# Nanobody replacements against a Burkholderiaceae Dabb family protein

Target, a Dabb family protein from Burkholderiaceae: MYLHIVMMAFNKEISPSLRTQFEKWFQNTARDCDGVERFDFVDNQSRTSASYSHALVSVFSSKQALDAYRASAAHSKMMAELGYYIKEIAVLDTDLEQHCRL

Starting nanobody (both chains numbered sequentially): DVQLQASGGGSVQAGGSLRLSCVASQNLSPNILAGWYRQVPGSQRERVALIAGSDSRYAGSVEGRFTISRDNAKNSIYLQMNNLKPEDSAVYYCRAFQDGSYWGQGTQVTVSS

All structures and binding effects described here were predicted by computation rather than measured.

## Step 1: G53L+R95K

G53L+R95K ranked lower than the starting design, the first incumbent. In the binder's CDR3, R95 had formed a salt bridge with target E88 and a hydrogen bond to the backbone of target K87, while G53 in CDR2 had only grazed target S76. The variant could not be placed reliably. Lysine keeps the charge but has fewer hydrogen-bond donors, and leucine adds bulk, so either could have been responsible.

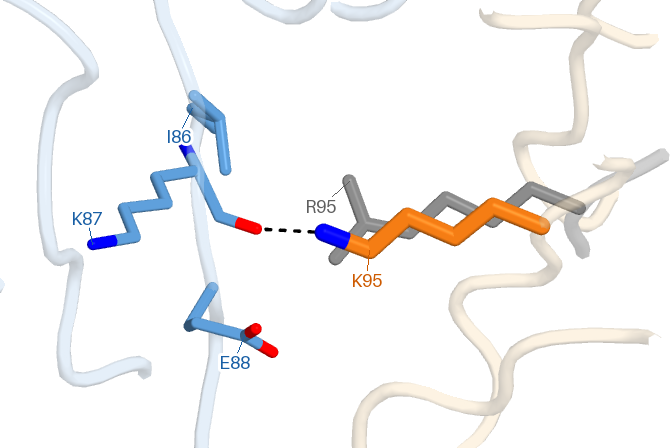
R95K near target I86, K87 and E88, with the old side chain in gray, the new one in orange and target residues in blue. Only one of the repeated predictions is pictured each time, with dashes for its possible hydrogen bonds; the discussion ignores those that don't recur across predictions.

## Step 2: A52V+G53M

The CDR2 pair A52V+G53M was predicted to destabilize the complex. Binder A52 had rested against S76 and A80 on a target helix, with G53 just beside S76. No dependable binding geometry emerged for the variant. Enlarging neighboring small residues may have crowded the helix, although their effects were not separated.

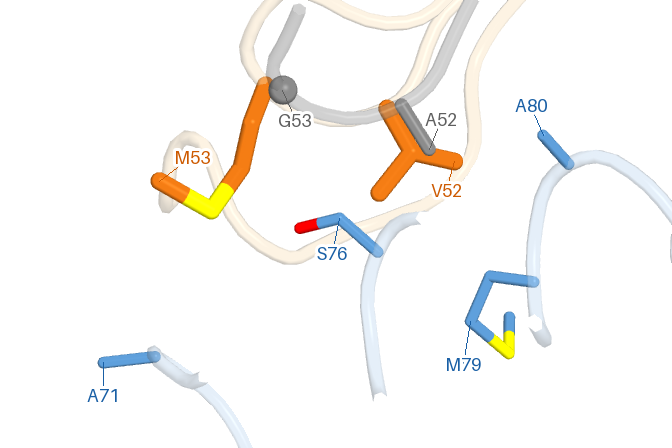
A52V+G53M with target A71, S76, M79 and A80.

## Step 3: L33I+R57S

With L33I+R57S, the design ranked lower. Binder L33 in CDR1 had made a hydrophobic contact with target M79, and R57 in CDR2 a salt bridge with target E81. Serine cannot supply that charge, and isoleucine branches closer to the backbone than leucine. Both were plausible costs, but the variant's placement was too uncertain to show which mattered.

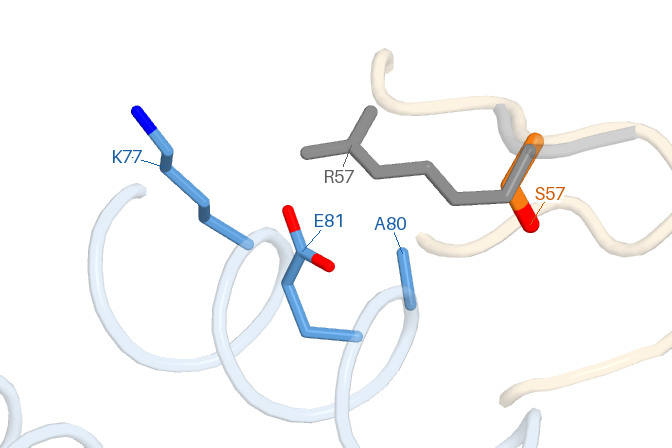
R57S, laid onto the earlier design's pose, with target K77, A80 and E81.

## Step 4: F97L

F97L ranked below the incumbent. The phenylalanine in the binder's CDR3 had lain against target I86 and I89, and with leucine the complex was no longer modelled with confidence. Since leucine is also hydrophobic, this single replacement suggested that the isoleucine patch needed the size or flat shape of the ring.

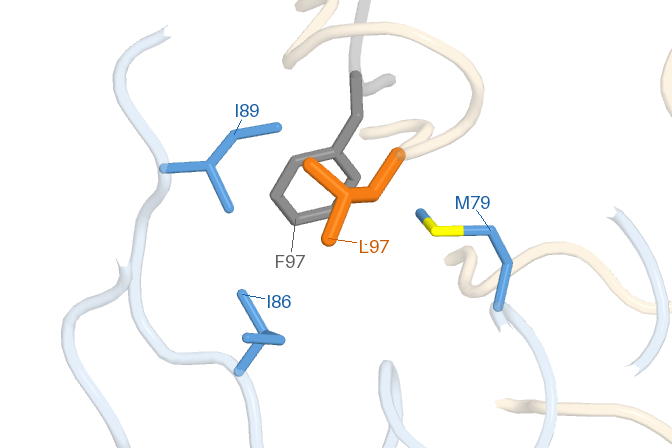
F97L beside target M79, I86 and I89.

## Step 5: S101R

S101R was predicted to destabilize the complex. Binder S101 in CDR3 had hydrogen-bonded to target E88. An arginine might in principle pair with that glutamate, but the variant found no reliable position on the target. The site may have been too confined for a long side chain, particularly with binder R95 already engaging E88.

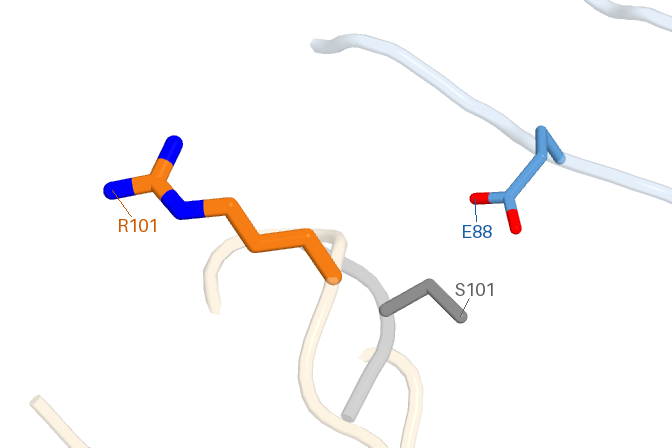
S101R and target E88.

## Step 6: R57K+R95Y+S101A

The combination R57K+R95Y+S101A ranked lower. It altered the binder's salt bridges from R57 to target E81 and from R95 to target E88, and removed the S101 hydroxyl near E88. Only position 57 kept its positive charge. The resulting arrangement was uncertain, and the loss could not be assigned to any one replacement. The starting design remained the incumbent.

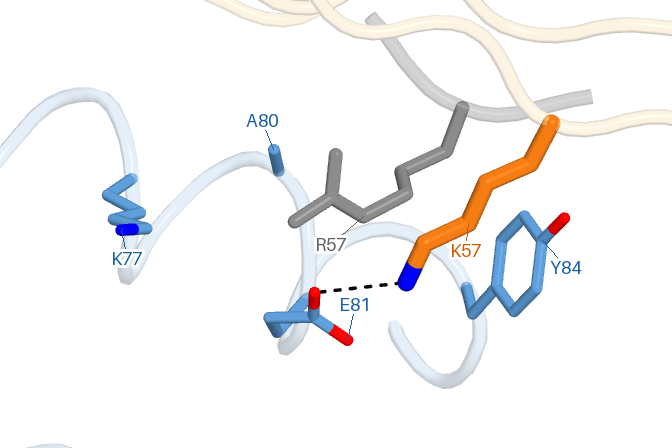
R57K among target K77, A80, E81 and Y84.

## Step 7: G100R

G100R ranked higher and became the incumbent. Binder G100 in CDR3 had made no consistent contact, and the arginine only brushed target E88 and I89. The clearer changes were next door. Binder D99 gained a backbone-to-backbone hydrogen bond with target V91 and lost its unfavorable proximity to the like-charged target D93, while binder S101 gained a backbone hydrogen bond to E88. Replacing the flexible glycine probably helped settle CDR3 along the target strand.

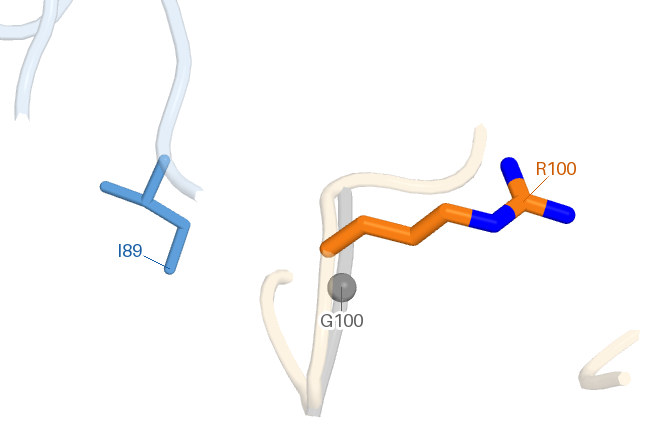
G100R next to target I89.

## Step 8: R57I+D99L

R57I+D99L ranked far below the new incumbent. Binder R57 had held target E81 through both a salt bridge and a hydrogen bond to its backbone, and had leaned on target Y84. Binder D99 had paired with the V91 backbone. The variant gave no trustworthy complex. Isoleucine cannot reproduce arginine's polar bonds, whereas leucine could in principle keep a backbone bond, but an effect on CDR3 shape could not be excluded.

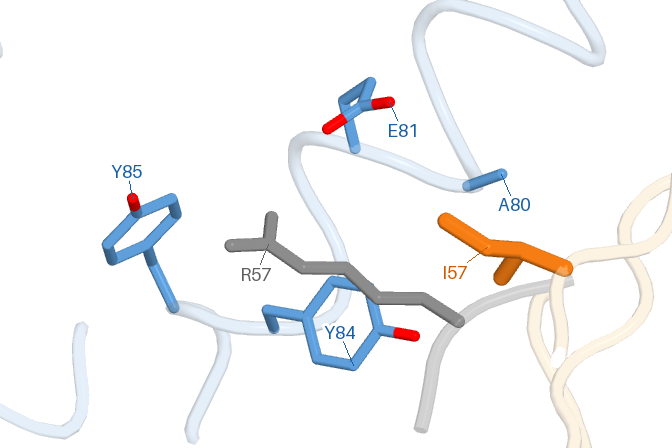
R57I with target A80, E81, Y84 and Y85.

## Step 9: L33R+L50Y+R100K

A large destabilization was predicted for L33R+L50Y+R100K. Binder L33 had covered target M79 and G83, binder L50 in CDR2 had covered G83 and Y84, and R100 had lightly touched the strand. The new contacts could not be established. A charge and a larger ring may have fitted poorly where leucines had met a largely nonpolar surface, though R100K could also have contributed.

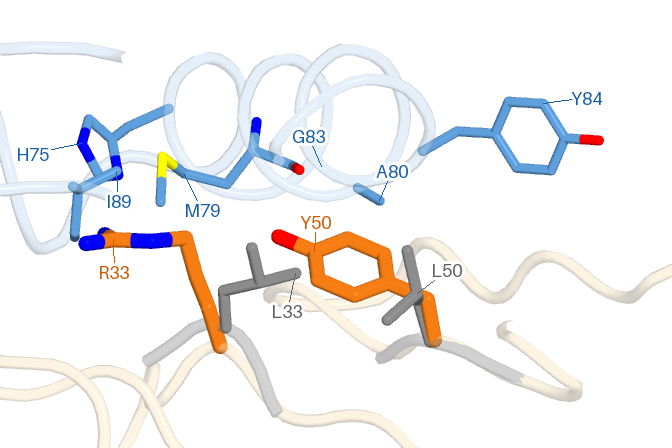
L33R+L50Y, laid onto the earlier design's pose, with target H75, M79, A80, G83, Y84 and I89.

## Step 10: N31Y

N31Y was predicted to stabilize the complex and was carried forward. Binder N31 in CDR1 had touched target A71 and hydrogen-bonded to S76 and to the backbone of R70 and A71. Tyrosine gave up those bonds and lay against R70 and A71, while binder D55 gained contact with target S76. The broad aromatic surface apparently outweighed the polar bonds, perhaps because water could readily replace them.

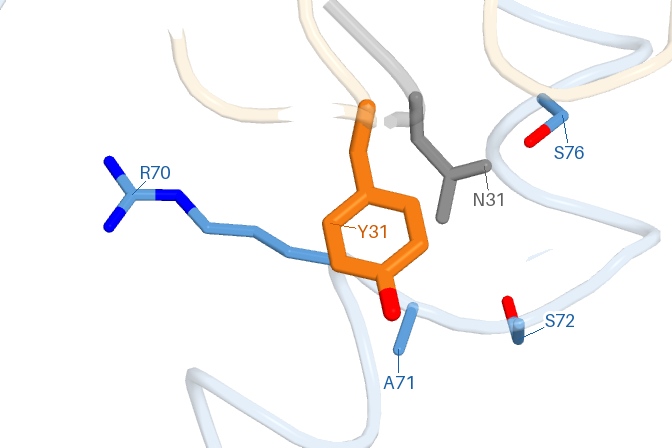
N31Y near target R70, A71, S72 and S76.

## Step 11: S101A

On its own, S101A ranked much lower than the incumbent. Binder S101 had hydrogen-bonded to target E88 through both its side chain and its backbone, whereas alanine kept only a packing contact. In CDR2, binder D55 also lost a hydrogen bond to the backbone of target K77. A nonpolar methyl beside the glutamate may have disturbed the backbone bond and shifted the binder more widely.

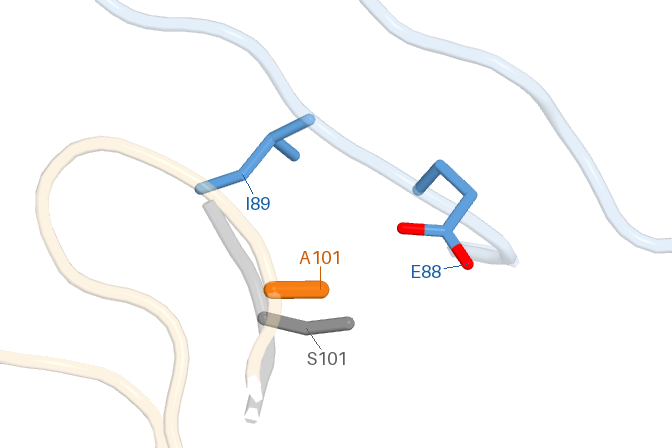
S101A beside target E88 and I89.

## Step 12: D55A+S101G

D55A+S101G ranked higher, making it the next incumbent. Binder A55 stayed against target S76 but gave up the aspartate's contact with K77, including the hydrogen bond to its backbone. Binder G101 lost the side-chain bond to target E88 yet, unlike alanine, preserved the backbone bond. That contrast suggested the backbone bond mattered more than the hydroxyl. Removing a charge from the helix contact may also have helped, but the gain belonged to the pair.

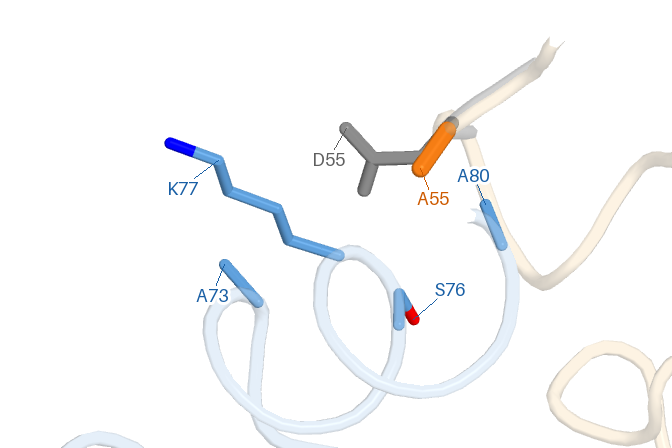
D55A with target A73, S76, K77 and A80.

## Step 13: A34L+A52S+Q98L

The triple replacement A34L+A52S+Q98L was predicted to stabilize the complex and was retained. Binder position 34 in CDR1 made no lasting target contact before or after. S52 sat against target S76 as alanine had, and L98 in CDR3 skimmed target I89 and V91 as glutamine had. These essentially unchanged contacts did not explain the gain, and none of the replacements was isolated.

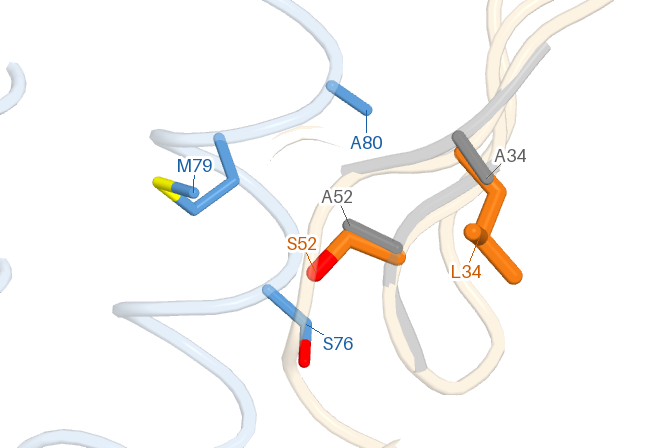
A52S and A34L with target S76, M79 and A80.

## Step 14: S56T

S56T left the ranking about where it was, so the incumbent stayed. Both serine and threonine at this CDR2 position made only marginal contact with target A80. Neighboring binder R57 lost its packing against target E81, without evident cost. The extra methyl seemed to find little to engage.

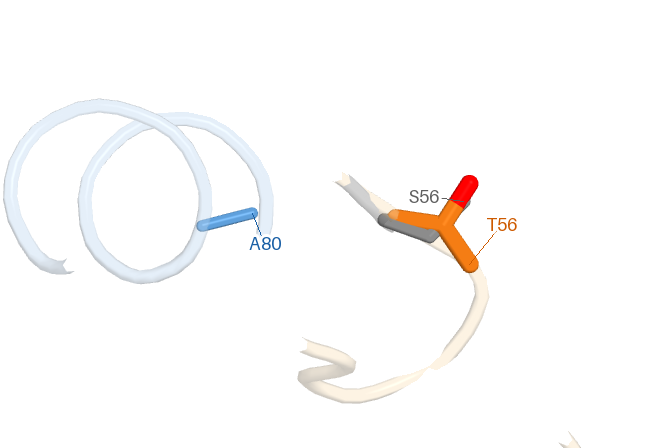
S56T near target A80.

## Step 15: G53D+S56T

G53D+S56T ranked about level with the incumbent and was not kept. Binder D53 grazed target S76 just as glycine had, T56 stayed at the fringe of A80, and binder R57 again lost its packing against E81. Since S56T alone had been neutral, the aspartate appeared to be tolerated too. Position 53 therefore did not seem to require glycine.

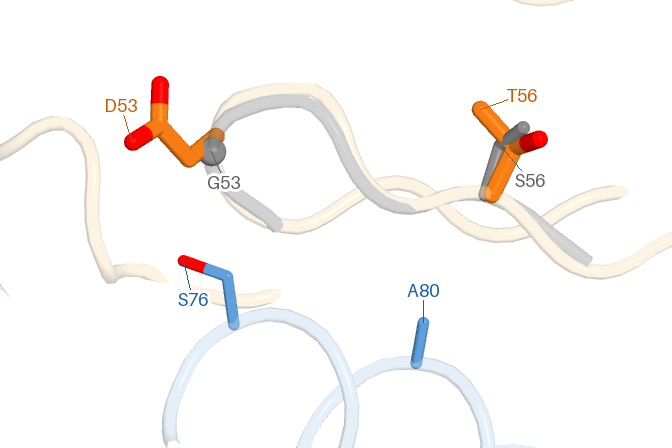
G53D+S56T with target S76 and A80.

## Step 16: S29P+S56T+G101S

No appreciable change in stability was predicted for S29P+S56T+G101S, and the incumbent held. Binder position 29 in CDR1 remained without a persistent contact, and T56 was still marginal to target A80. Serine at 101 restored the side-chain hydrogen bond to target E88 alongside the backbone bond. The lack of a gain was consistent with the hydroxyl being dispensable when the backbone bond was intact.

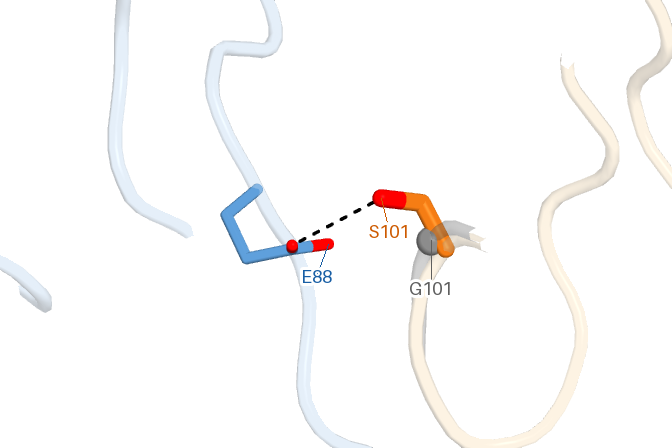
G101S beside target E88.

## Step 17: S52T+D99A

S52T+D99A ranked far lower. Binder S52 had rested on target S76, and D99 had made the backbone pairing with target V91. The variant could not be positioned with any certainty. Threonine branches like the valine tried at position 52 and may have crowded the helix. Alternatively, the aspartate may have supported the CDR3 shape, as step 8 also allowed. The paired replacements left both explanations open.

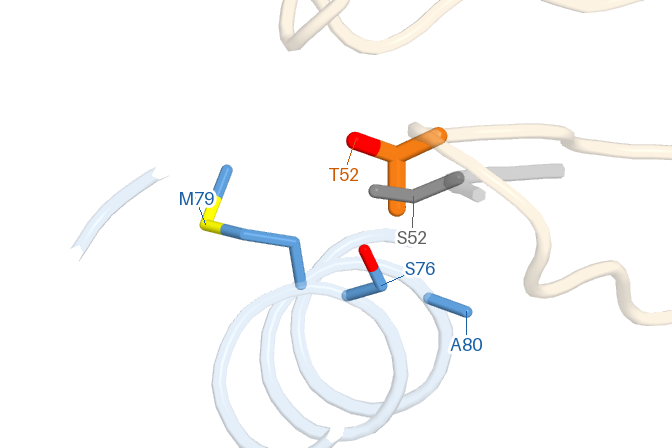
S52T with target S76, M79 and A80.

## The resulting design

The best design overall came from step 13 and carried N31Y+A34L+A52S+D55A+Q98L+G100R+S101G. It ranked far higher than the start, with a confidently predicted interface.

Final sequence: DVQLQASGGGSVQAGGSLRLSCVASQNLSPYILLGWYRQVPGSQRERVALISGSASRYAGSVEGRFTISRDNAKNSIYLQMNNLKPEDSAVYYCRAFLDRGYWGQGTQVTVSS

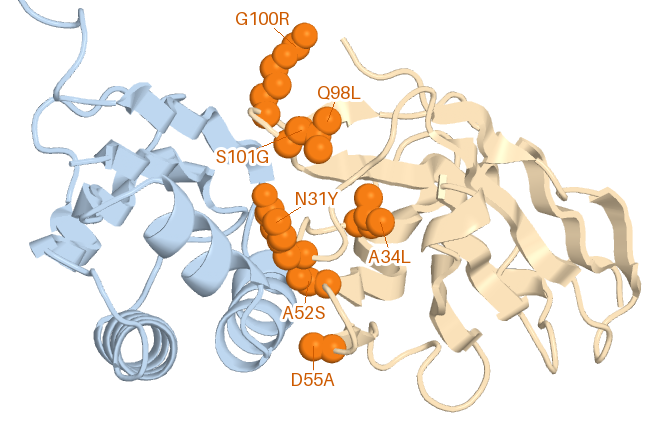
The whole final complex, with the target in pale blue, the binder in pale orange and side chains that differ from the start as orange spheres.

## What this target wanted from a binder

Along the target's helical surface, the predictions favored an aromatic residue at binder position 31 against R70 and A71, and small residues at 52 and 55 against S76. The best design kept binder L33 and L50 over target M79, G83 and Y84, with framework R47 touching Y84 and hydrogen-bonding to its backbone. Binder R57 and R95 supplied salt bridges to target E81 and E88, respectively. Every variant that replaced L33, L50, R57 or R95 ranked lower, though always with other replacements present. R47 was never varied.

Along the target strand, the predictions favored phenylalanine at binder position 97 against I86 and I89, and a CDR3 able to make backbone hydrogen bonds from 99 to V91 and from 101 to E88. Arginine at 100 was preferred over glycine, apparently for its effect on the loop. Position 101 accepted glycine or serine.

The clearest things the predictions disfavored were leucine at 97 and alanine or arginine at 101. Combinations also argued, less directly, against branched residues at 52, large hydrophobic residues at 53 and replacing D99. Extra side-chain hydrogen bonds were no guarantee of better predicted binding, and close fit with intact backbone pairing appeared to count for more.